What makes a nanobody hold on to a bacterial cytochrome c domain-containing protein?

The target is a cytochrome c domain-containing protein from Bacteria, and the binder is a nanobody; residues are numbered sequentially along each chain.

Target sequence: MATAWKVGSDIDAWCTRCKMSLGHTILAMVGGRPVRVRCNTCHGEHNYRGPAGADPRKGSWEPREVRERREAKPSVTSWEALLAGKDLSRARKYSAKETYAAEEVIQHPSFGIGLVQEVRGDKIQVAFKADVKTLVHGK

Starting nanobody: QVQLAESGGGLVQPGGSLRLSCSASGGFSSILLMGWYRQAPGKQRELVASIGLLGGGVTNYADSVKGRFTISRDNVEKRVYLEMNNLKPEDTAVYYCNALTYFGIYWGQGTQVTVSS

Predicted structure:
Amino acid sequence: MATAWKVGSDIDAWCTRCKMSLGHTILAMVGGRPVRVRCNTCHGEHNYRGPAGADPRKGSWEPREVRERREAKPSVTSWEALLAGKDLSRARKYSAKETYAAEEVIQHPSFGIGLVQEVRGDKIQVAFKADVKTLVHGK
Amino acid sequence: QVQLAESGGGLVQPGGSLRLSCSASGGFSSILLMGWYRQAPGKQRELVASIGLLGGGVTNYADSVKGRFTISRDNVEKRVYLEMNNLKPEDTAVYYCNALTYFGIYWGQGTQVTVSS
């Protein structure tokens, strides 16, 4: 599998600018390991960092406590898993005037695609790629 | 923007097999999830199968197709496949490729699958 990686190949990596795991293009390799990448979404160039914030540099890993905190937050893989199996054909554009139920997929103009996880009265908890947000509904 | 092209539909006898293909263009990194939906005449579009394109490639299947249909991906060629085995008349529908990105949900034009003797 290491022989499949080369400059120009796609690789899953943490984008430090987008603050999420995304596809990247390898820009540079050292000793068979990627070291520089370009995010295919924001086009920013940065050092390679594995998905979910893992650091591929040995001997200089982040402290365990910091890495575990980041793993507890939603990630591209976690958000993707939440949306897997959800009915995307009924996704609606978010409006505070509409009423939503748990498990609905919404499209927010600023936050992107989200999944309604919980309804609490006039508020909904919506999982977006970067974080969970509380939005109003039913106004 | 993501553009999707389906192929592989057709007419098949009950018990037969078909393989659907969907090619995506517009950037591999922008697509997080792809899948297949189907719509029979007079019915709502329903999810058939989905697969993640990042991370571990999480798959989901509708209960009605489990054990008969297999979704798979080719990240190098930017393609997703649906292998349909043991087809039944109830599987007759237009099959749509679907892609999820961070900001959008995209659909193919559909390919007809007809299972009839």
């Amino acid at each position: 599998m290491a022989t499949a990686w080369k400059v120009g190949s796609d690789i899953d990596a943490w984008c430090t600018r987008c603050k999420m795991s995304l596809g990247h293009t390898i820009l540079a390799m050292v000793g068979g390991r990627p070291v520089r990448v370009r995010c295919n979404t924001c086009h920013g160039e940065h050092n390679y960092r594995g998905p979910a914030g893992a650091d591929p540099r040995k001997g200089s890993w982040e402290p365990r406590e910091v890495r575990e905190r980041r793993e507890a937050k939603p990630s591209v893989t976690s958000w993707e898993a939440l949306l897997a199996g959800k009915d995307l054909s009924r996704a609606r554009k978010y409006s505070a005037k509409e009423t939503y139920a748990a498990e609905e997929v919404i499209q927010h103009p600023s936050f992107g695609i989200g999944l309604v996880q919980e309804v609490r009265g006039d508020k909904i908890q919506v999982a977006f790629k970067a974080d969970v947000k509380t939005l109003v509904h039913g106004k | 923007q993501v553009q999707l092209a389906e192929s592989g539909g057709g007419l098949v006898q009950p018990g037969g097999s078909l393989r659907l293909s969907c090619s995506a263009s517009g950037g591999f990194s922008s697509i997080l999830l792809m899948g297949w939906y189907r719509q029979a005449p007079g019915k709502q579009r329903e999810l058939v199968a989905s697969i993640g394109l990042l991370g571990g490639g999480v798959t989901n299947y509708a209960d009605s197709v489990k054990g008969r249909f297999t979704i798979s991906r080719d990240n190098v060629e930017k393609r997703v496949y649906l292998e349909m085995n043991n087809l039944k008349p109830e599987d007759t529908a237009v099959y749509y490729c679907n892609a999820l990105t961070y900001f959008g949900i995209y659909w193919g034009q559909g390919t007809q699958v007809t299972v009839s003797s």

The structures and binding outcomes here are all computed estimates, and only experiments could confirm them.

Would you expect I51->L together with L100->F to help the starting nanobody engage the target? No, the pair is predicted to hinder engagement badly. L100, in CDR3, rests against the target's W79, L83 and I113, while I51, in CDR2, has no steady contact. With both substitutions the model finds no placement it can trust, so there are no new contacts to compare. Perhaps the bulkier aromatic ring of F100 suits that greasy spot poorly, but the two changes came together and neither can be blamed alone. The starting design remains the best design so far.

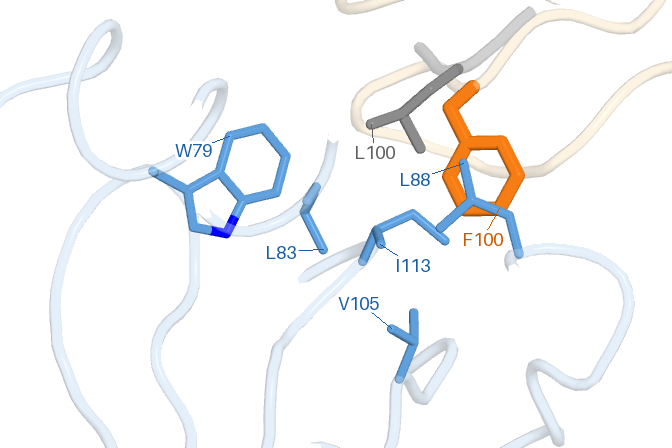
L100->F in CDR3, with the old side chain in gray, the new one in orange and the target's W79, L83, L88, V105 and I113 in blue. Dashes in these pictures mark polar contacts in a single prediction; the description keeps to bonds found in a majority of the models.

After L32->Y, how well does this binder bind? Probably far better than before. L32, in CDR1, touches only the target's W79. Y32 keeps that contact, adds E80 and K129, and its side chain hydrogen-bonds to the backbone of G23. Elsewhere, the binder's Y102 gains L22 while Q44 loses its packing on R90. A plausible reason is that tyrosine is both aromatic and polar, which suits a patch where a tryptophan sits among charged residues. This candidate becomes the best design so far, and Y32 is carried forward.

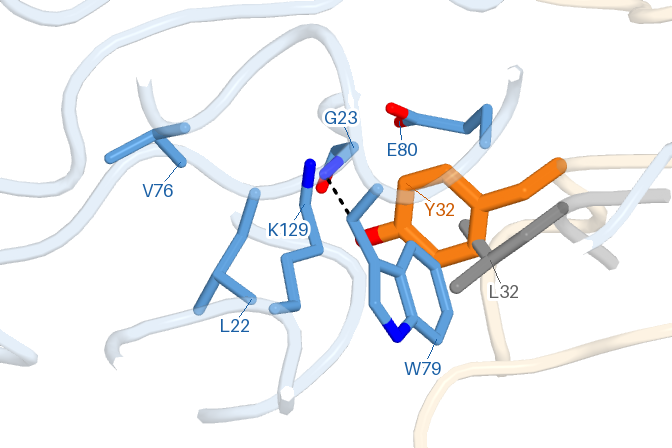
L32->Y in CDR1, shown with the target's L22, G23, V76, W79, E80 and K129.

Does combining G57->L with Y102->Q reduce binding to the target? Yes, the prediction is that it does. G57, in CDR2, has no steady contact, and neither does L57. Y102, in CDR3, lies against the target's M20, L22, F111, G112 and K129, and pairs backbone to backbone with I113. Q102 keeps only a marginal touch on K129, and the whole nanobody settles differently. The loss of both packing and backbone pairing likely matters, though the pair of substitutions leaves the cause unproven. The best design so far keeps G57 and Y102.

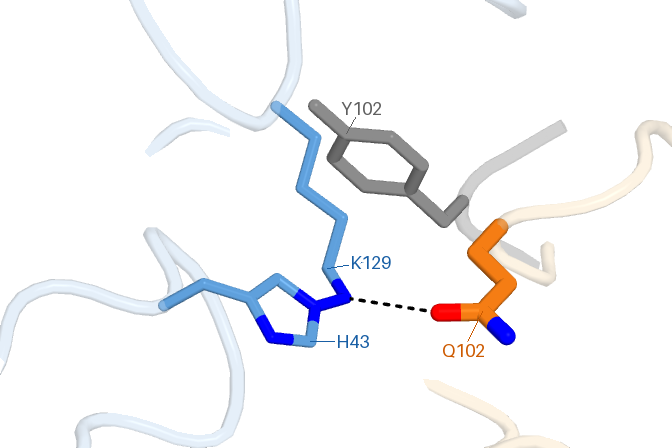
Y102->Q in CDR3, with the old binder laid onto the new pose and the target's H43 and K129 shown.

Quick question: do F103->Y and G104->N, made together, make the binder bind the target better? Yes, predicted binding goes up. Both residues sit in CDR3. F103 packs on the target's G112 and hydrogen-bonds to Q107 through its own backbone; Y103 keeps both contacts and adds packing on L22. G104 only grazes Q107 and I113, whereas N104 hydrogen-bonds to Q107. Asparagine offers a polar side chain that glycine lacks, a sensible match for a glutamine, but the gain belongs to the pair. The binder also shifts its position. Y103 and N104 both join the best design so far.

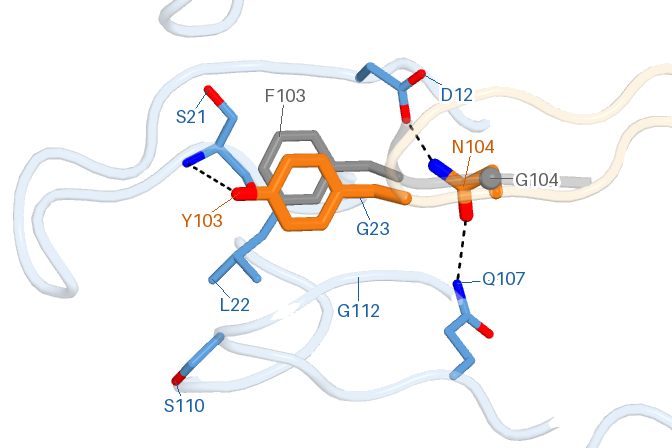
F103->Y and G104->N in CDR3, with the old binder laid onto the new pose and the target's D12, S21, L22, G23, Q107, S110 and G112 shown.

What is the impact of L53->R plus G57->L on the binding strength of this binder? Predicted binding strength increases. Both positions are in CDR2. L53 packs on the target's W61; R53 instead hydrogen-bonds to E80, using its backbone rather than its side chain. L57, like G57, finds no steady partner. The pose shifts, V58 gains packing on A81, and W107 loses L88. A positive side chain near an acidic residue may be favorable, but these contacts only partly explain the gain, and it cannot be divided between the two substitutions. R53 and L57 are both kept in the best design so far.

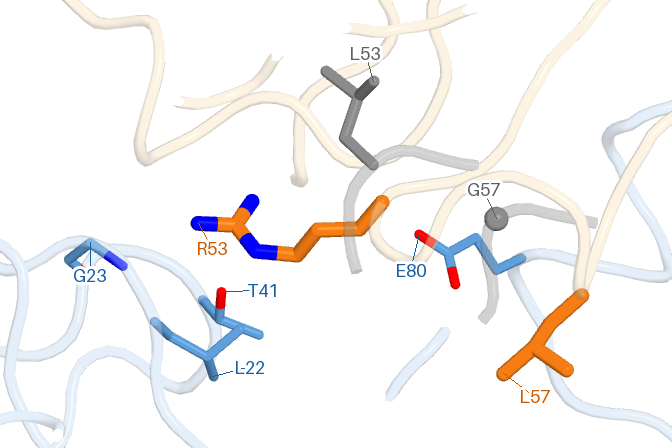
L53->R and G57->L in CDR2, with the old binder laid onto the new pose and the target's L22, G23, T41 and E80 shown.

Is the Y32->F variant worse at binding the target than the best design so far? Yes, it is predicted to be far worse. What is striking is how little changes at this CDR1 position: F32 packs on the target's W79, E80 and K129, exactly as Y32 does. Elsewhere the pose shifts. R53 gains a salt bridge with E80, R45 a backbone hydrogen bond to R90, and W107 packing on L88, while V58 loses A81 and Y102 loses G112. The contacts do not explain so large a drop; the missing polar hydroxyl is the natural suspect. Y32 stays.

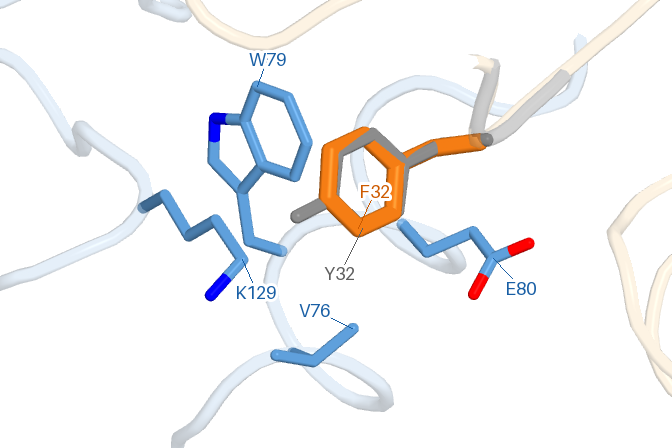
Y32->F in CDR1, with the old binder laid onto the new pose and the target's V76, W79, E80 and K129 shown.

Would you expect Y102->Q, now on its own, to help this binder engage the target? No, engagement seems about unaffected in the prediction. Y102, in CDR3, packs on the target's G112 and K129 and pairs backbone to backbone with I113. Q102 keeps the pairing and the K129 contact, giving up G112. With a small shift in pose, Y103 trades S110 for F111, and V58 loses A81. Because the pairing does not depend on the side chain, its survival may be why glutamine is tolerated here. The best design so far is unchanged.

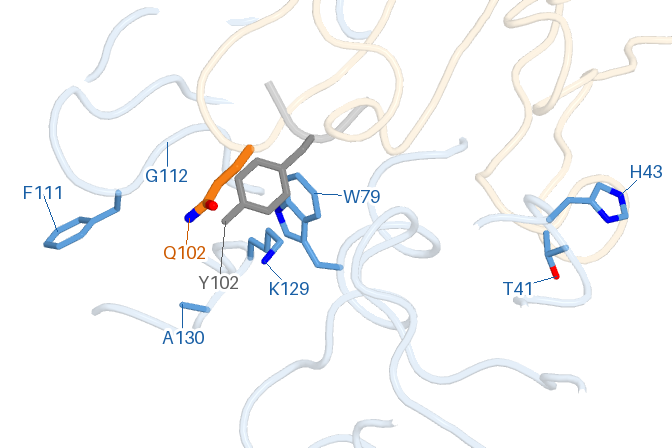
Y102->Q in CDR3, shown with the target's T41, H43, W79, F111, G112, K129 and A130.

After Y32->L, how well does this binder bind? Probably less well than before. L32 still packs on the target's W79 and E80, but K129 is no longer touched. The pose shifts too: Y102 swaps G112 for W79, Y103 swaps S110 for F111, W107 gains L88, and V58 loses A81. Leucine is greasy and has neither ring nor hydroxyl, which probably makes it a weaker partner for a patch that includes charged residues. Y32 therefore remains in the best design so far.

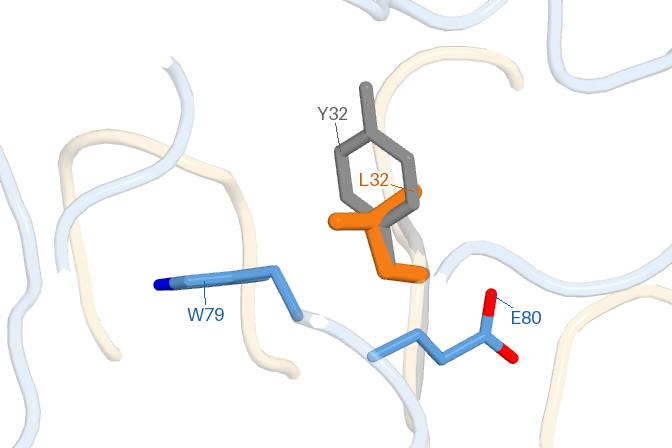
Y32->L in CDR1, with the old binder laid onto the new pose and the target's W79 and E80 shown.

Does S30->L reduce binding to the target? No, predicted binding holds at about the same level. S30, in CDR1, has no steady contact, while L30 packs on the target's D10 and G23 as the pose shifts. Why does new contact bring no clear gain? Perhaps because a greasy side chain has little to offer a charged aspartate and a bare glycine. The best design so far keeps S30.

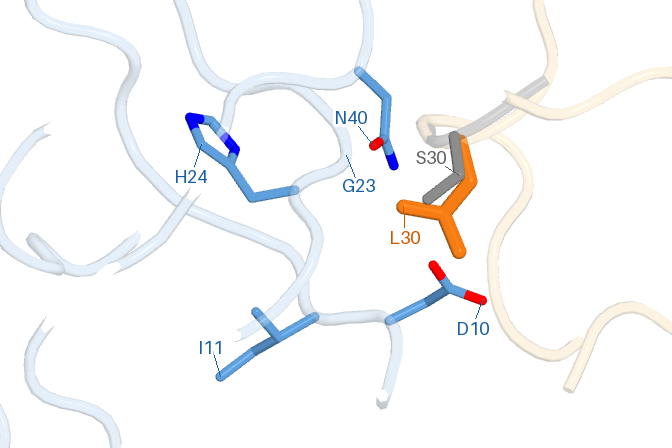
S30->L in CDR1, with the old binder laid onto the new pose and the target's D10, I11, G23, H24 and N40 shown.

Quick question: do Y32->L and Y102->F together make the binder bind the target better? No, the candidate is predicted to bind worse. L32 here still reaches the target's W79, E80 and K129. F102 keeps G112, K129 and the backbone pairing with I113, and adds T41 and F111. Against that, V58 loses A81 and N104 loses its hydrogen bond to Q107. Both substitutions remove a polar hydroxyl, which may cost more than the extra packing returns. Y32->L alone was already predicted to be worse, so F102's own share is unclear. Neither change is kept.

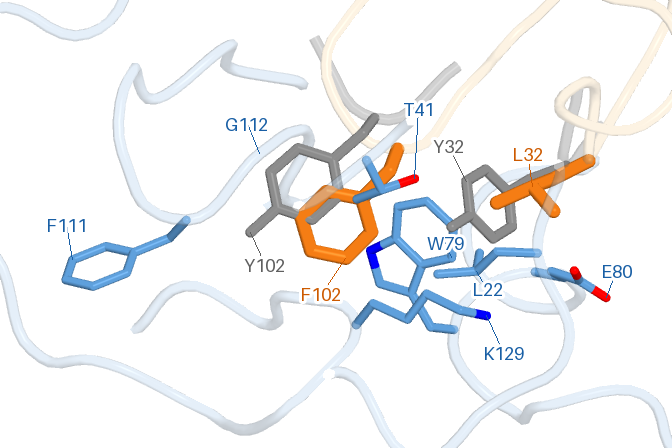
Y32->L in CDR1 and Y102->F in CDR3, shown with the target's L22, T41, W79, E80, F111, G112 and K129.

What is the impact of S29->Q on the binding strength of this binder? Predicted binding strength is about unaffected. S29, in CDR1, has no steady contact in the best design so far. Q29 hydrogen-bonds to the target's D12 through its backbone and to the backbone of L22 through its side chain, and W107 gains L88 as the pose shifts. New hydrogen bonds that replace bonds to water often bring little net gain, which may be the case here. S29 stays.

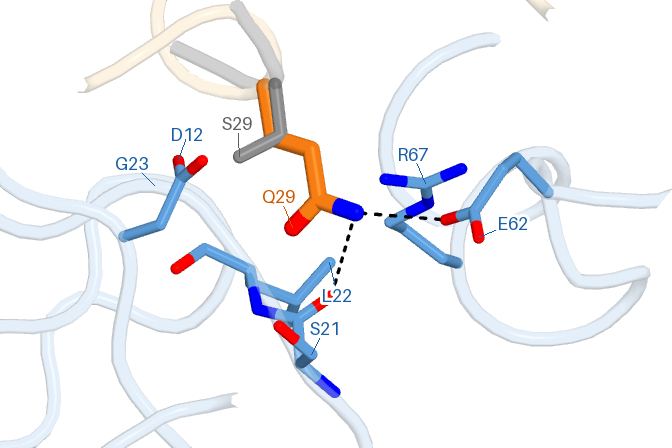
S29->Q in CDR1, with the old binder laid onto the new pose and the target's D12, S21, L22, G23, E62 and R67 shown.

Is the variant with Y32->D and L33->F worse at binding the target than the best design so far? Yes, it is predicted to be worse. Both residues are in CDR1. D32 gains a salt bridge with the target's K129 and keeps W79, but loses its packing on E80. F33 touches E80, L83 and A84, just as L33 does. Elsewhere, R53 now sits near the like-charged K129, V58 swaps A81 for V76, Y103 gains T41, L100 loses L83 and Y102 loses G112. An acidic side chain near the acidic E80 is probably unwelcome, though the joint change prevents a firm verdict. Y32 and L33 both remain.

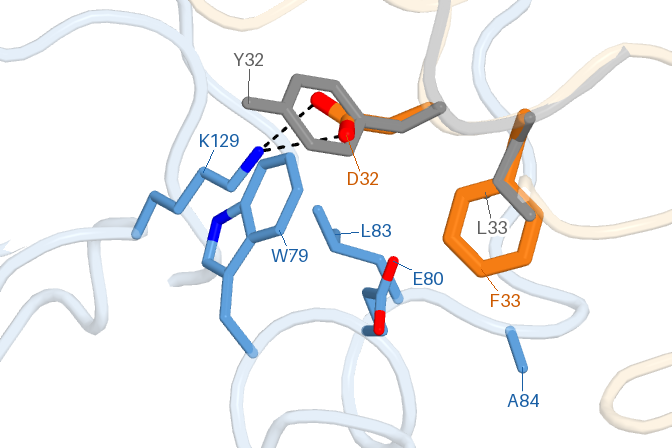
Y32->D and L33->F in CDR1, with the old binder laid onto the new pose and the target's W79, E80, L83, A84 and K129 shown.

Would you expect Y32->F with Y103->G to help this binder engage the target? No, the pair should hinder engagement severely, by prediction. F32 packs on the target's W79 and K129 but not E80. Y103, in CDR3, packs on S110 and G112, and its side chain hydrogen-bonds to the backbone of S110; G103 keeps only the backbone hydrogen bond to Q107. The pose shifts, Y102 gains F111 and V58 loses A81. Glycine has no side chain to replace what is lost, but Y32->F alone was already predicted to be far worse, so the harm from G103 cannot be isolated. The best design so far stands.

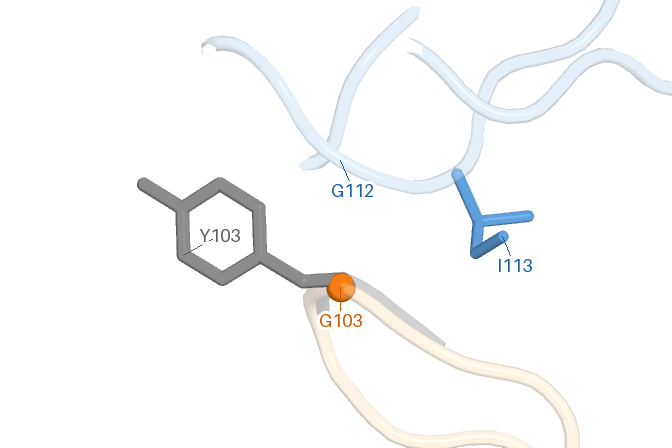
Y103->G in CDR3, with the old binder laid onto the new pose and the target's G112 and I113 shown.

After Y32->S and L100->I, how well does this binder bind? Probably about as well as before. S32 packs on the target's W79 and E80 and hydrogen-bonds to E80, though it no longer touches K129. I100, in CDR3, keeps W79 and I113 but loses L83 and L88. With a shifted pose, V58 moves from A81 to E80, I105 trades L88 for Q107, and N104 loses its bond to Q107. Serine retains a hydroxyl and isoleucine stays greasy, which may be why the pair is tolerated. With no predicted gain, Y32 and L100 are retained.

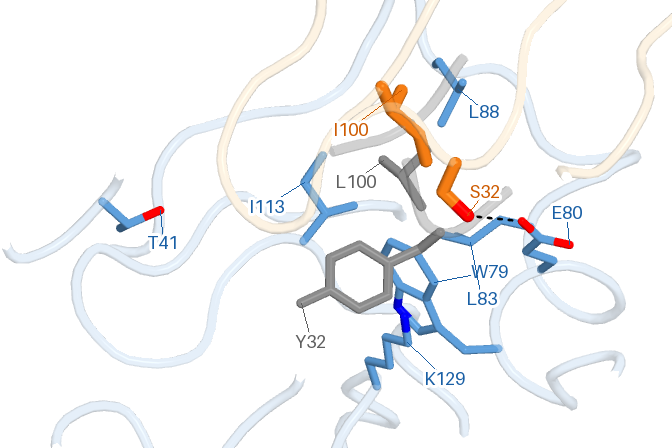
Y32->S in CDR1 and L100->I in CDR3, shown with the target's T41, W79, E80, L83, L88, I113 and K129.

Does pairing G27->N with S29->T reduce binding to the target? No, binding is predicted to hold at about the same level. Both residues lie in CDR1 and neither has a steady contact. N27 finds none either, and T29 just grazes the target's G23. The pose shifts and W107 gains L88. Side chains that meet so little of the target probably have little influence. Neither substitution is adopted.

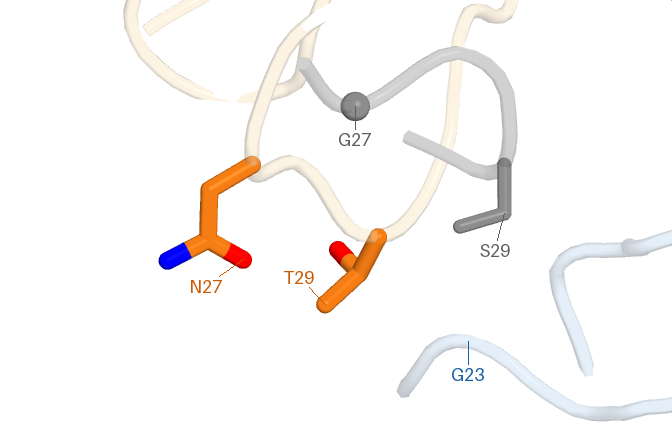
G27->N and S29->T in CDR1, with the old binder laid onto the new pose and the target's G23 shown.

So which design finishes ahead? It is the one carrying L32->Y, F103->Y, G104->N, L53->R and G57->L, and it is predicted to bind far better than the starting nanobody.

Final design: QVQLAESGGGLVQPGGSLRLSCSASGGFSSIYLMGWYRQAPGKQRELVASIGRLGGLVTNYADSVKGRFTISRDNVEKRVYLEMNNLKPEDTAVYYCNALTYYNIYWGQGTQVTVSS

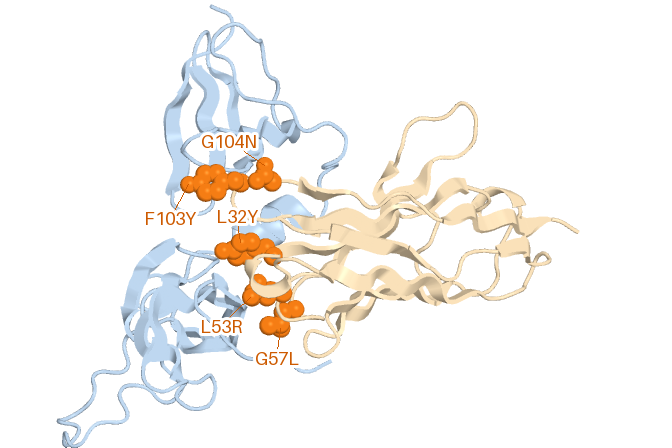
The whole final complex, with the target in pale blue, the nanobody in pale orange and the side chains that differ from the start as orange spheres.

What, then, does this target want from a binder? The predictions favor a polar side chain with a hydroxyl at position 32, beside the target's W79, E80 and K129. Tyrosine is the best supported; serine holds up in combination with I100. Phenylalanine and leucine both fall short, and aspartate does so alongside F33.

At position 100, the predictions favor a greasy, non-aromatic side chain against W79 and I113: leucine serves, isoleucine is tolerated alongside S32, and phenylalanine is doubtful, having been tried only with I51->L. At 102, the backbone pairing with I113 seems to matter more than the exact side chain, since glutamine is tolerated when that pairing survives.

Tyrosine at 103 and asparagine at 104 are favored as a pair, reaching S110, G112 and Q107. Arginine at 53 and leucine at 57 are likewise favored together, although L57 touches nothing steadily. Positions 27, 29 and 30 look permissive: even new contacts there bring no clear predicted gain.

What should be avoided? Above all, trading away the hydroxyl at 32 for plain greasiness, and giving up the backbone pairing at 102. And count contacts with caution: F32 keeps every contact Y32 makes, and is still predicted to be far worse.